# Redesigning a minibinder for a Staphylococcus ketopantoate reductase family protein

The target is a ketopantoate reductase family protein from Staphylococcus.

Target sequence: MLIYGAGVQGQFLAHALNTKDNDITMFARGKTLEHLNQKGLKLQHSLQRKTTNEHITTISTLSEHDIYDVIFVTMKYSDFYNVVPTLAQNKSENIIFIGNNMNPKLLQSTLTQQSNHLKHITFGFLMTGGSREASHTNILRFNAGELKVGNMHGEITFSDKLNSIF

Starting binder: HPDDAEDERLLRRAERLARRHEDEFDDFANHVDYVRYVRELVDDDDDDARRELRRLYRFLRVEYHFVLRRLRQR

Predicted structure:
Amino acid sequence: MLIYGAGVQGQFLAHALNTKDNDITMFARGKTLEHLNQKGLKLQHSLQRKTTNEHITTISTLSEHDIYDVIFVTMKYSDFYNVVPTLAQNKSENIIFIGNNMNPKLLQSTLTQQSNHLKHITFGFLMTGGSREASHTNILRFNAGELKVGNMHGEITFSDKLNSIF
Amino acid sequence: HPDDAEDERLLRRAERLARRHEDEFDDFANHVDYVRYVRELVDDDDDDARRELRRLYRFLRVEYHFVLRRLRQR
């Protein structure tokens, strides 16, 4: 699994999925990449009053041939279209966009049109907040956290038809 | 119901705060927009959707105060 984005939501998602049965990679650049390589994934879980520190494999480029079973896109929704060319050229087939996208049909059609393969595009909402600090990332979440995932149809995007991965 | 009025006040305050600090708190701004979107689509007689909306408001309230505390610390 690839986490495409290393902001607050990306870092928590990487933590939540980082189990012995999962192979998790994060895409990161700049100071965030350097911090992850030097310090690891260091999270302060504010409501749980605990700190975790984990090793996470990082990449700074996504090539066409870097195939993942799932790519989670965790950047803000206004940036989703900026990464479409990279995702379209990459041969991974399952892509989950995390965040509020008011036009999921346009994003799906844009990505499909730029790819030679049918992409399986899913949308999700991660109920997680926080802030990035110099030495760690603060995570704000209820319980173990919640990710709602599914294909969106019609005018409502949060139906109980959305499945939790966790 | 009184809780509905409080939730609407929270959402308006959160929207104003998000607009002022969108670059630093883009996740918060995105969550605020999502709560507004959901709130405007939910039918009053859909109990499951209203329950989900109340969950969104509860998290938004906690996140709103977290953002306020973070801003006061700088």
């Amino acid at each position: 699994m690839l986490i495409y984005g290393a902001g607050v939501q990306g870092q928590f998602l990487a933590h939540a999925l980082n189990t012995k049965d999962n192979d998790i990679t994060m895409f990161a650049r700049g100071k965030t990449l350097e911090h992850l390589n030097q310090k690891g994934l260091k999270l302060q879980h504010s409501l749980q009053r605990k700190t975790t520190n984990e090793h996470i494999t990082t990449i700074s480029t996504l090539s066409e041939h870097d195939i993942y079973d799932v790519i989670f896109v965790t950047m803000k929704y206004s940036d989703f279209y900026n990464v479409v060319p990279t995702l379209a050229q990459n041969k991974s087939e399952n892509i989950i966009f995390i965040g509020n996208n008011m036009n999921p049909k346009l994003l799906q059609s844009t990505l499909t049109q730029q790819s030679n393969h049918l992409k399986h595009i899913t949308f999700g909402f991660l109920m997680t907040g926080g802030s990035r600090e110099a030495s760690h990332t603060n995570i704000l979440r209820f319980n173990a956290g919640e990710l709602k995932v599914g294909n969106m149809h019609g005018e409502i995007t949060f139906s109980d038809k959305l499945n939790s991965i966790f | 119901h009184p809780d509905d009025a409080e939730d609407e006040r929270l959402l308006r305050r959160a929207e104003r705060l998000a607009r002022r600090h969108e670059d630093e708190f883009d996740d918060f701004a995105n969550h605020v927009d999502y709560v507004r979107y959901v709130r405007e689509l939910v039918d009053d007689d859909d109990d499951d959707a209203r329950r989900e909306l109340r969950r969104l408001y509860r998290f938004l309230r906690v996140e709103y105060h977290f953002v306020l505390r973070r801003l006061r610390q700088r």

Nothing here is measured in the lab: all structures and binding outcomes are computational predictions.

## Step 1: E52->N, L56->F, F66->A

On binder helix 3, E52 forms a salt bridge with target K148, L56 grazes target M127, and F66 rests against target G130, S131, N138 and L140.

These replacements are predicted to make the binder far inferior to the baseline, here the starting design, and are dropped. No reliable bound pose emerges. Shrinking F66 to a methyl group is a plausible cause, though its effect is not isolated.

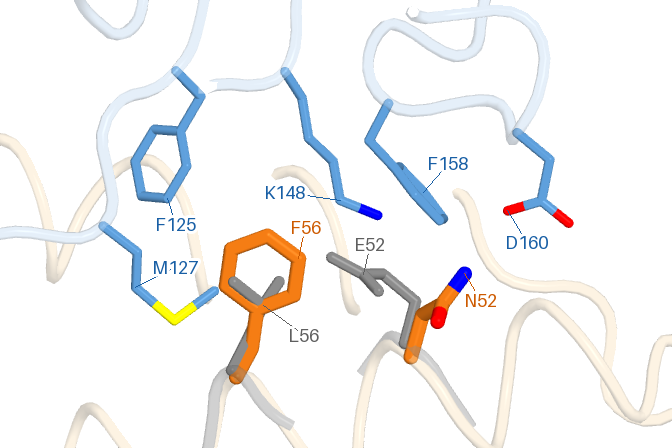
L56->F and E52->N overlaid on the baseline pose near target M127 and K148, with old side chains gray, new ones orange and target residues blue. These views use one predicted model apiece and draw its polar contacts as dashes; the text goes by what most predictions agree on, which may be fewer bonds.

## Step 2: Y37->F, R58->Y

Binder Y37, on helix 2, brushes target E155 and I156, while R58, on helix 3, just reaches target F142.

In predicted binding, the baseline has a large advantage and stays. The variant cannot be placed confidently, which such light original contacts do not explain.

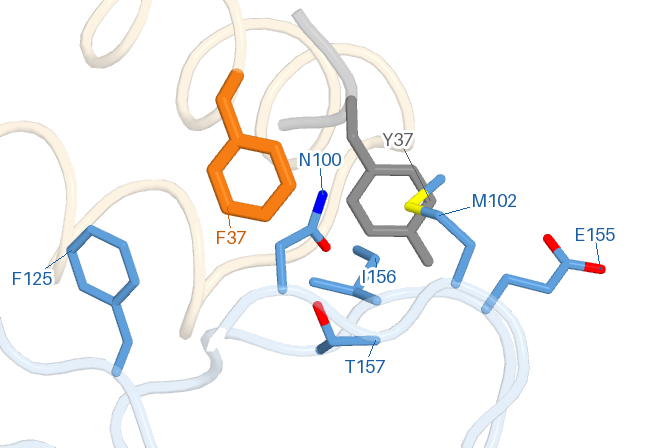
Y37->F overlaid on the baseline pose near target E155 and I156.

## Step 3: D33->L, V38->M, L56->F

On binder helix 2, D33 skims target Y77 and N100, and V38 has no lasting contact. Binder L56 grazes target M127.

This variant should bind about as avidly as the baseline, which is retained. F56 lies against target F125 and M127, while L33 and M38 hold no steady contact. The ring seems to fit this greasy patch, without a net gain for the trio.

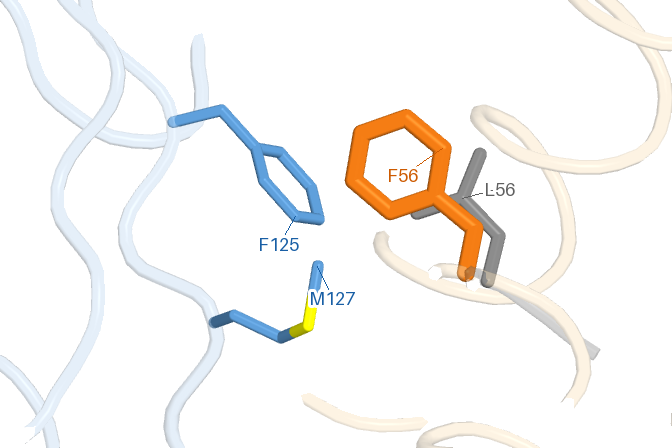
L56->F beside target F125 and M127.

## Step 4: L56->P, F66->I

Binder L56 lightly touches target M127, and F66 covers the target patch around G130 and L140.

The expected effect is to weaken binding greatly, so neither replacement is kept. The variant has no dependable pose. Proline probably disrupts helix 3, and branched isoleucine may be a poor substitute for a flat ring.

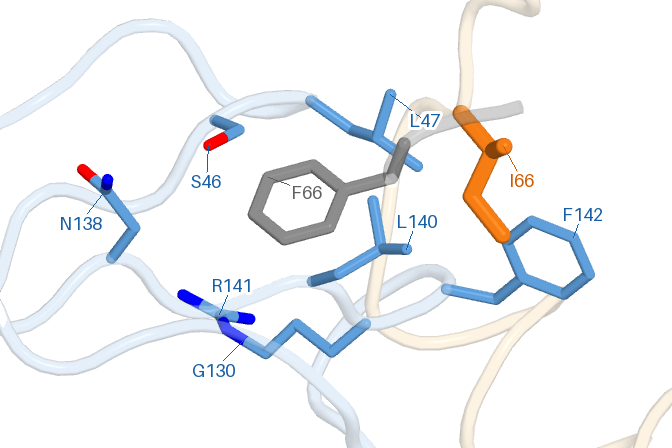
F66->I overlaid on the baseline pose near target G130, N138 and L140.

## Step 5: Y34->F, L41->V

On binder helix 2, Y34 leans on target F125, and L41 just reaches target I156.

For binding, this pair presumably leaves the design far inferior to the baseline, and it is discarded. No convincing pose is found. Since phenylalanine preserves the ring, the hydroxyl of Y34 may matter, but the contacts neither show why nor separate the two replacements.

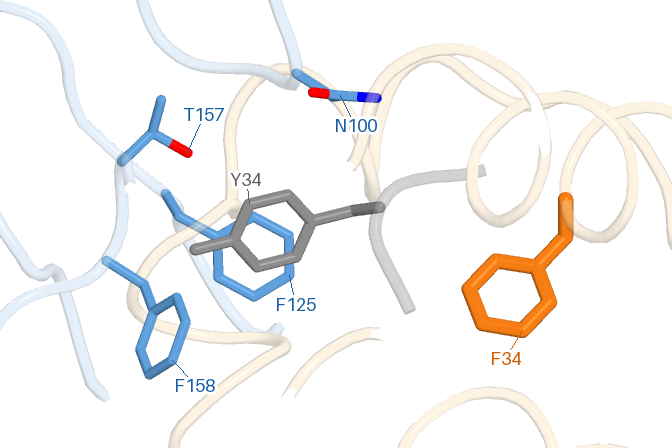
Y34->F overlaid on the baseline pose near target N100 and F125.

## Step 6: D27->Y, D48->N

Binder D27, on helix 2, sits against target Q9. D48, on helix 3, has no stable target contact.

Against the baseline, predicted binding is roughly a tie, so nothing carries forward. Y27 spreads over target V8, Q9, G129 and G130 and hydrogen bonds to the G130 backbone, while N48 grazes target S159. Binder F66 loses target N138, which may offset these gains.

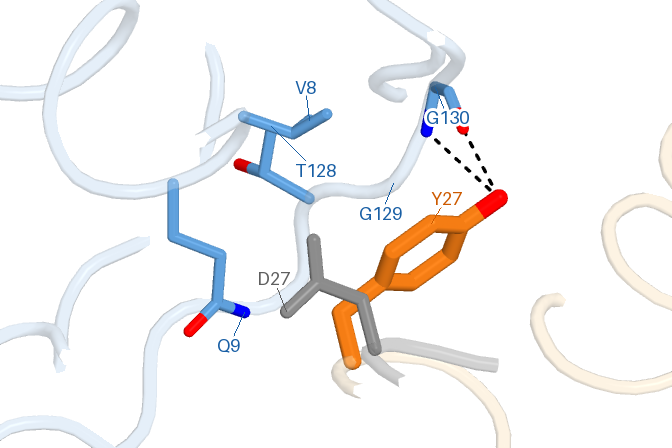
D27->Y with target V8, Q9, G129 and G130.

## Step 7: D48->N, R55->K, E63->D

Along binder helix 3, D48 has no steady partner, R55 forms a salt bridge with target E146, and E63 lies against target L140.

The variant is expected to bind far less avidly than the baseline and is set aside. Its placement is uncertain. K55 and D63 preserve charge but shorten the side chains, suggesting that reach or shape matters at one or both positions.

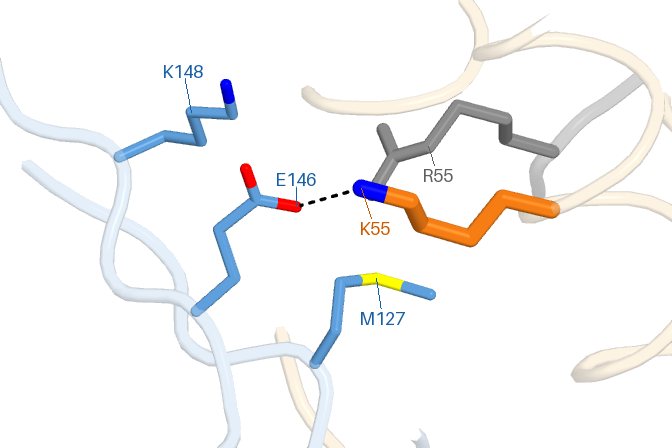
R55->K near target M127, E146 and K148.

## Step 8: R55->E, R58->H

Binder R55 pairs with target E146 but also sits near the like charge of target K148. Binder R58 brushes target F142.

What these replacements do to modelled binding is weaken it sharply, and the baseline stands. No trustworthy pose results. Glutamate at 55 could in principle attract K148, but repulsion from E146 or the change at 58 may outweigh that.

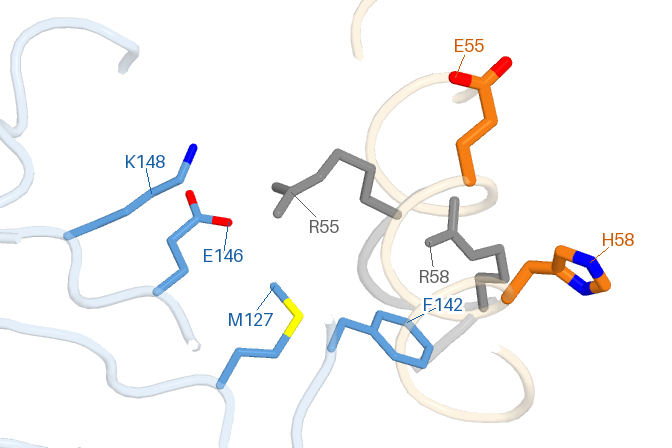
R55->E and R58->H overlaid on the baseline pose near target F142, E146 and K148.

## Step 9: L56->E, F59->W, V62->M

On binder helix 3, F59 nestles among target M127, T128, L140 and F142. Binder V62 shares L140 and F142, and L56 grazes M127.

The trio is predicted to make a far poorer binder than the baseline and is dropped. Without a reliable pose, the cause is a guess: a charge beside this hydrophobic patch, extra bulk within it, or both.

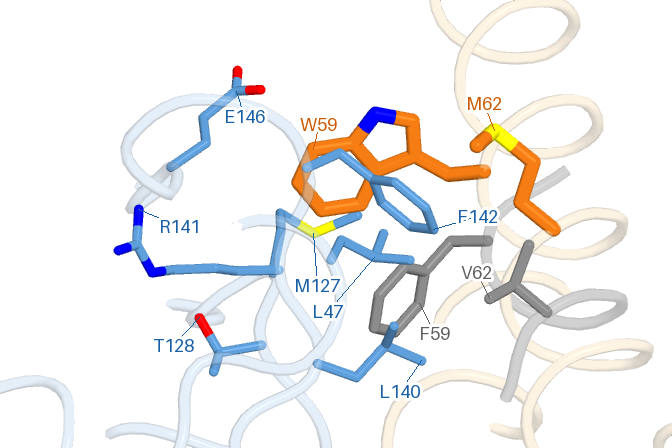
F59->W and V62->M among target M127, L140 and F142.

## Step 10: D26->E, E63->D

Binder D26, on helix 2, rests against target K76, and binder E63 against target L140.

The computed binding comparison heavily favors the baseline, which stays. The variant finds no clear pose despite unchanged charges. E63->D also appears in step 7, so shortening the side chain beside L140 is a suspect, though D26->E may contribute.

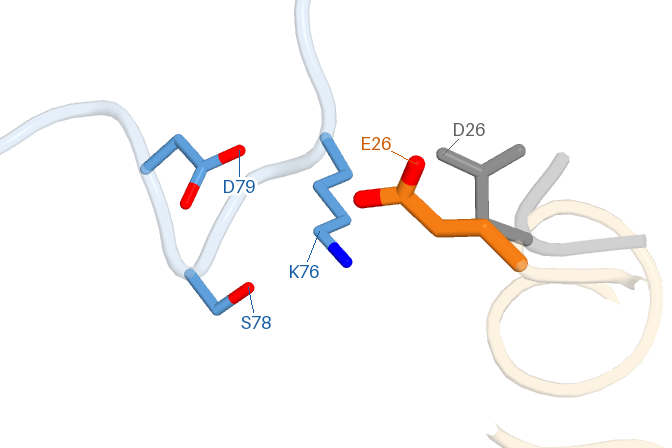
D26->E overlaid on the baseline pose near target K76, S78 and D79.

## Step 11: Y34->F, F66->Y

Binder Y34 contacts target F125, and F66 covers target G130, S131, N138 and L140. One ring loses a hydroxyl and the other gains one.

This variant should bind much less avidly than the baseline and is not kept. Its bound position is unresolved. Y34->F recurs from step 5, adding to the suspicion, but burying a new hydroxyl at 66 could also be costly.

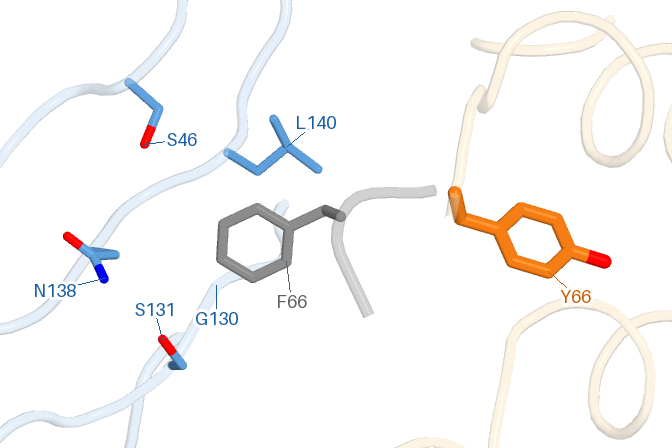
F66->Y overlaid on the baseline pose near target G130, S131, N138 and L140.

## Step 12: D27->E, V38->L, L41->V

On binder helix 2, D27 touches target Q9, V38 has no lasting contact, and L41 skims target I156.

The predicted effect is to strengthen binding, and all three replacements enter the baseline. E27 lies against target V8 and Q9 and hydrogen bonds to the V8 backbone. L38 and V41 make no steady contact, and binder E52 loses its salt bridge to target K148. Glutamate's longer reach plausibly helps, though the other replacements could act through the binder's own packing.

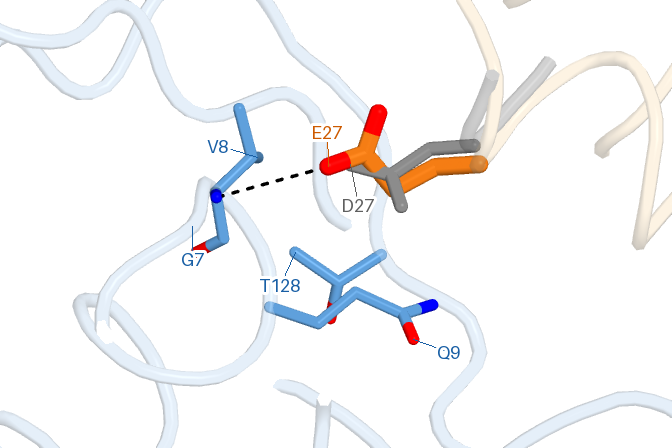
D27->E with target G7, V8 and Q9.

## Step 13: H31->Y, Y34->D, F66->M

Binder H31, on helix 2, hydrogen bonds to target Q9 and the L126 backbone, and touches F125 and T128. Binder Y34 also meets F125, while F66 covers the target's G130 patch.

These replacements presumably make binding far inferior to that of the new baseline, which stays. No credible pose appears. Tyrosine may be too large to reproduce histidine's hydrogen bonds, and positions 34 and 66 lose their rings.

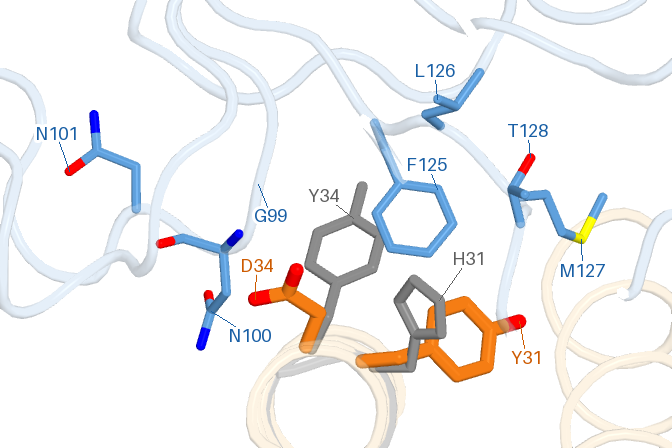
H31->Y and Y34->D overlaid on the baseline pose near target F125, L126 and T128.

## Step 14: F59->L, R70->H

Binder F59 sits among target M127, T128, L140 and F142. R70, late in helix 3, now only grazes target S131 and E133.

In predicted binding, the advantage goes to the baseline by a wide margin, and the pair is dropped. The variant has no dependable placement. With R70 so lightly engaged, the likelier cause is that leucine cannot fill the ring's space.

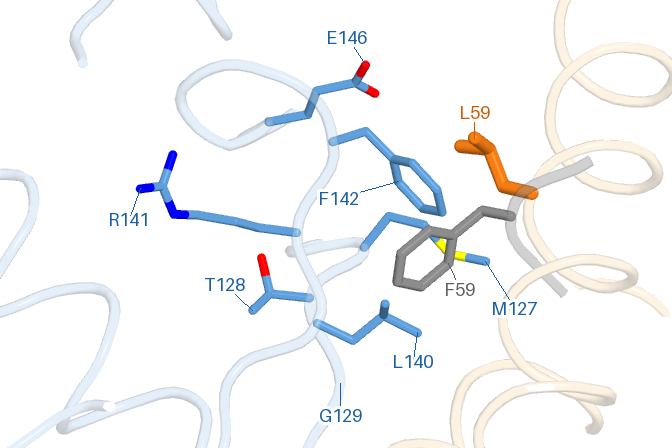
F59->L among target M127, T128, L140 and F142.

## Step 15: L56->I, F59->Y, V62->M

Binder L56 now rests on target F125, while F59 and V62 share target L140 and F142.

The variant is expected to bind far less avidly, so the baseline holds. Y59 hydrogen bonds to the backbones of target G129 and L140 but stops packing against L140. M62 trades target L140 for L47, I56 only grazes target M127, and binder E52 regains its salt bridge. The added polar contacts apparently do not repay the lost hydrophobic fit.

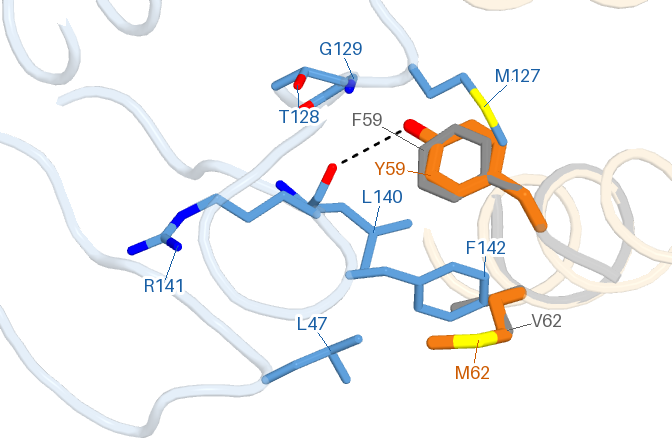
F59->Y and V62->M with target L47, G129, L140 and F142.

## Step 16: Y34->I, L56->F, R70->D

Binder Y34 and L56 both lean on target F125, and R70 brushes target S131 and E133.

The computed effect is to weaken binding severely, and none is kept. The pose is unreliable. Since F56 is tolerated in step 3, suspicion falls on losing the ring at 34 or placing an acid near target E133.

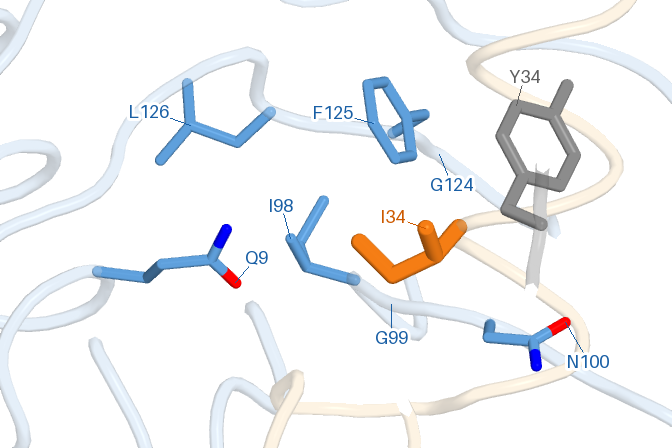
Y34->I overlaid on the baseline pose near target G99, N100 and F125.

## Step 17: H31->L, L38->Y, E52->K

Binder H31 hydrogen bonds to target Q9 and the L126 backbone, L38 has no steady contact, and E52 sits near the like charge of target E146.

The set is predicted to make the binder far inferior to the baseline and is discarded. The pose shifts, bringing binder V62 against target L47. L31 merely skims target F125, and Y38 and K52 hold no contact. Leucine's side chain cannot hydrogen bond, which probably removes an anchor.

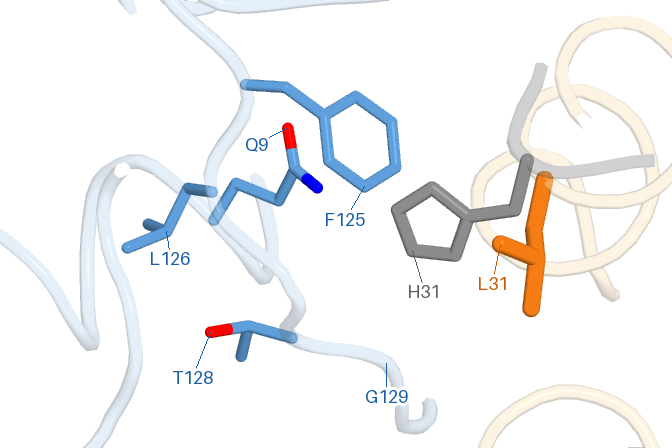
H31->L near target Q9, F125, L126 and T128.

## Step 18: F59->W, V62->M

Binder F59 contacts target M127, T128, L140 and F142, sharing the last two with binder V62.

Modelled binding strongly favors the baseline, which remains. Both positions keep their partners, with W59 adding target R141 and M62 adding target L47. Binder Y37 reaches target M102 and E52 regains its salt bridge, but H31 loses its hydrogen bond to the target's L126 backbone. The extra bulk may push helix 2 out of register.

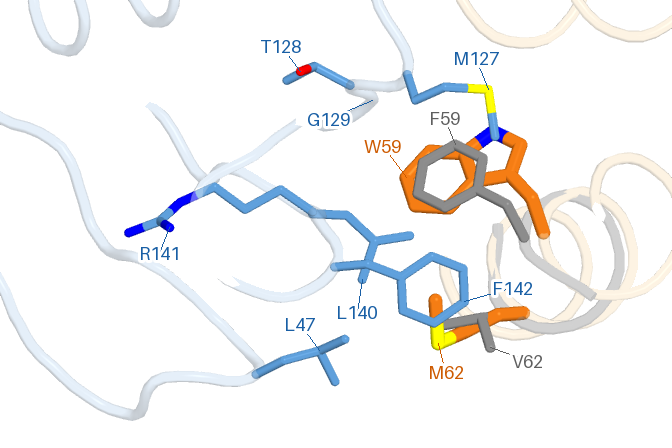
F59->W and V62->M with target L47, L140, R141 and F142.

## Step 19: N30->Y, R70->Y

Binder N30, on helix 2, lies against target N100, and R70 lightly touches target S131 and E133.

This variant should bind more avidly than the baseline, and both replacements are adopted. Y30 covers target G99 and N100, Y70 settles on target S131, and binder E52 again pairs with target K148. Flat rings probably suit these small target residues, though neither tyrosine can be credited alone.

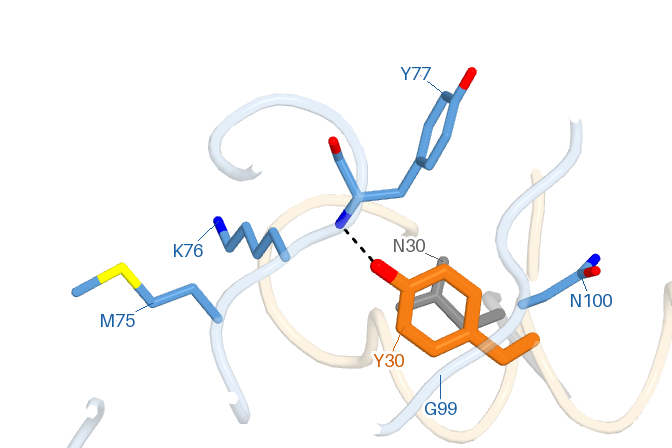
N30->Y with target Y77, G99 and N100.

## The final design

The best design comes from step 19 and carries D27->E, N30->Y, V38->L, L41->V and R70->Y. It is predicted to bind far better than the start, with a confidently modelled interface.

Final sequence: HPDDAEDERLLRRAERLARRHEDEFDEFAYHVDYVRYLREVVDDDDDDARRELRRLYRFLRVEYHFVLRYLRQR

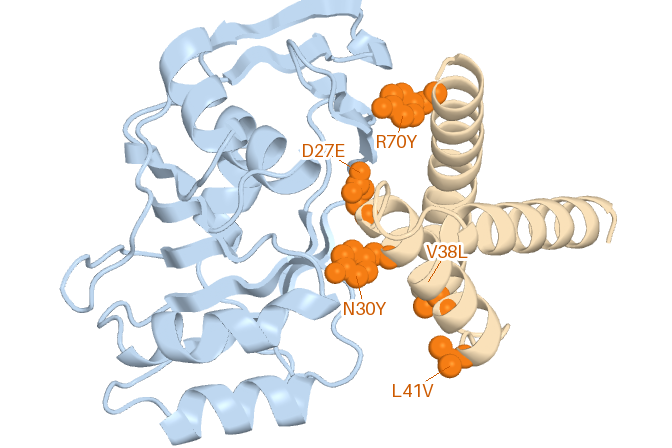
The final complex, with the target pale blue, the binder pale orange and side chains that differ from the start as orange spheres.

## What this target wants from a binder

Every step combines replacements, so lessons about single positions are inferences. On binder helix 3, the predictions favor a closely fitted hydrophobic center: F59 and V62 against the target patch of M127, L140 and F142, and F66 over target G130 and N138. Position 56 accepts leucine or phenylalanine. Keeping the long, charged R55 and E63 is favored, whereas the E52 salt bridge appears dispensable.

On binder helix 2, the predictions favor H31 for its hydrogen bond to the target's L126 backbone, and Y34 against target F125. Gains come with changes around this center: glutamate at 27 beside target V8 and Q9, and tyrosines at 30 and 70 over target G99 and S131.

The predictions argue against resizing F59 or V62, replacing H31, Y34 or F66, and putting proline or an acid at 56. Even conservative swaps near the center appear risky, and added contacts there do not reliably improve predicted binding.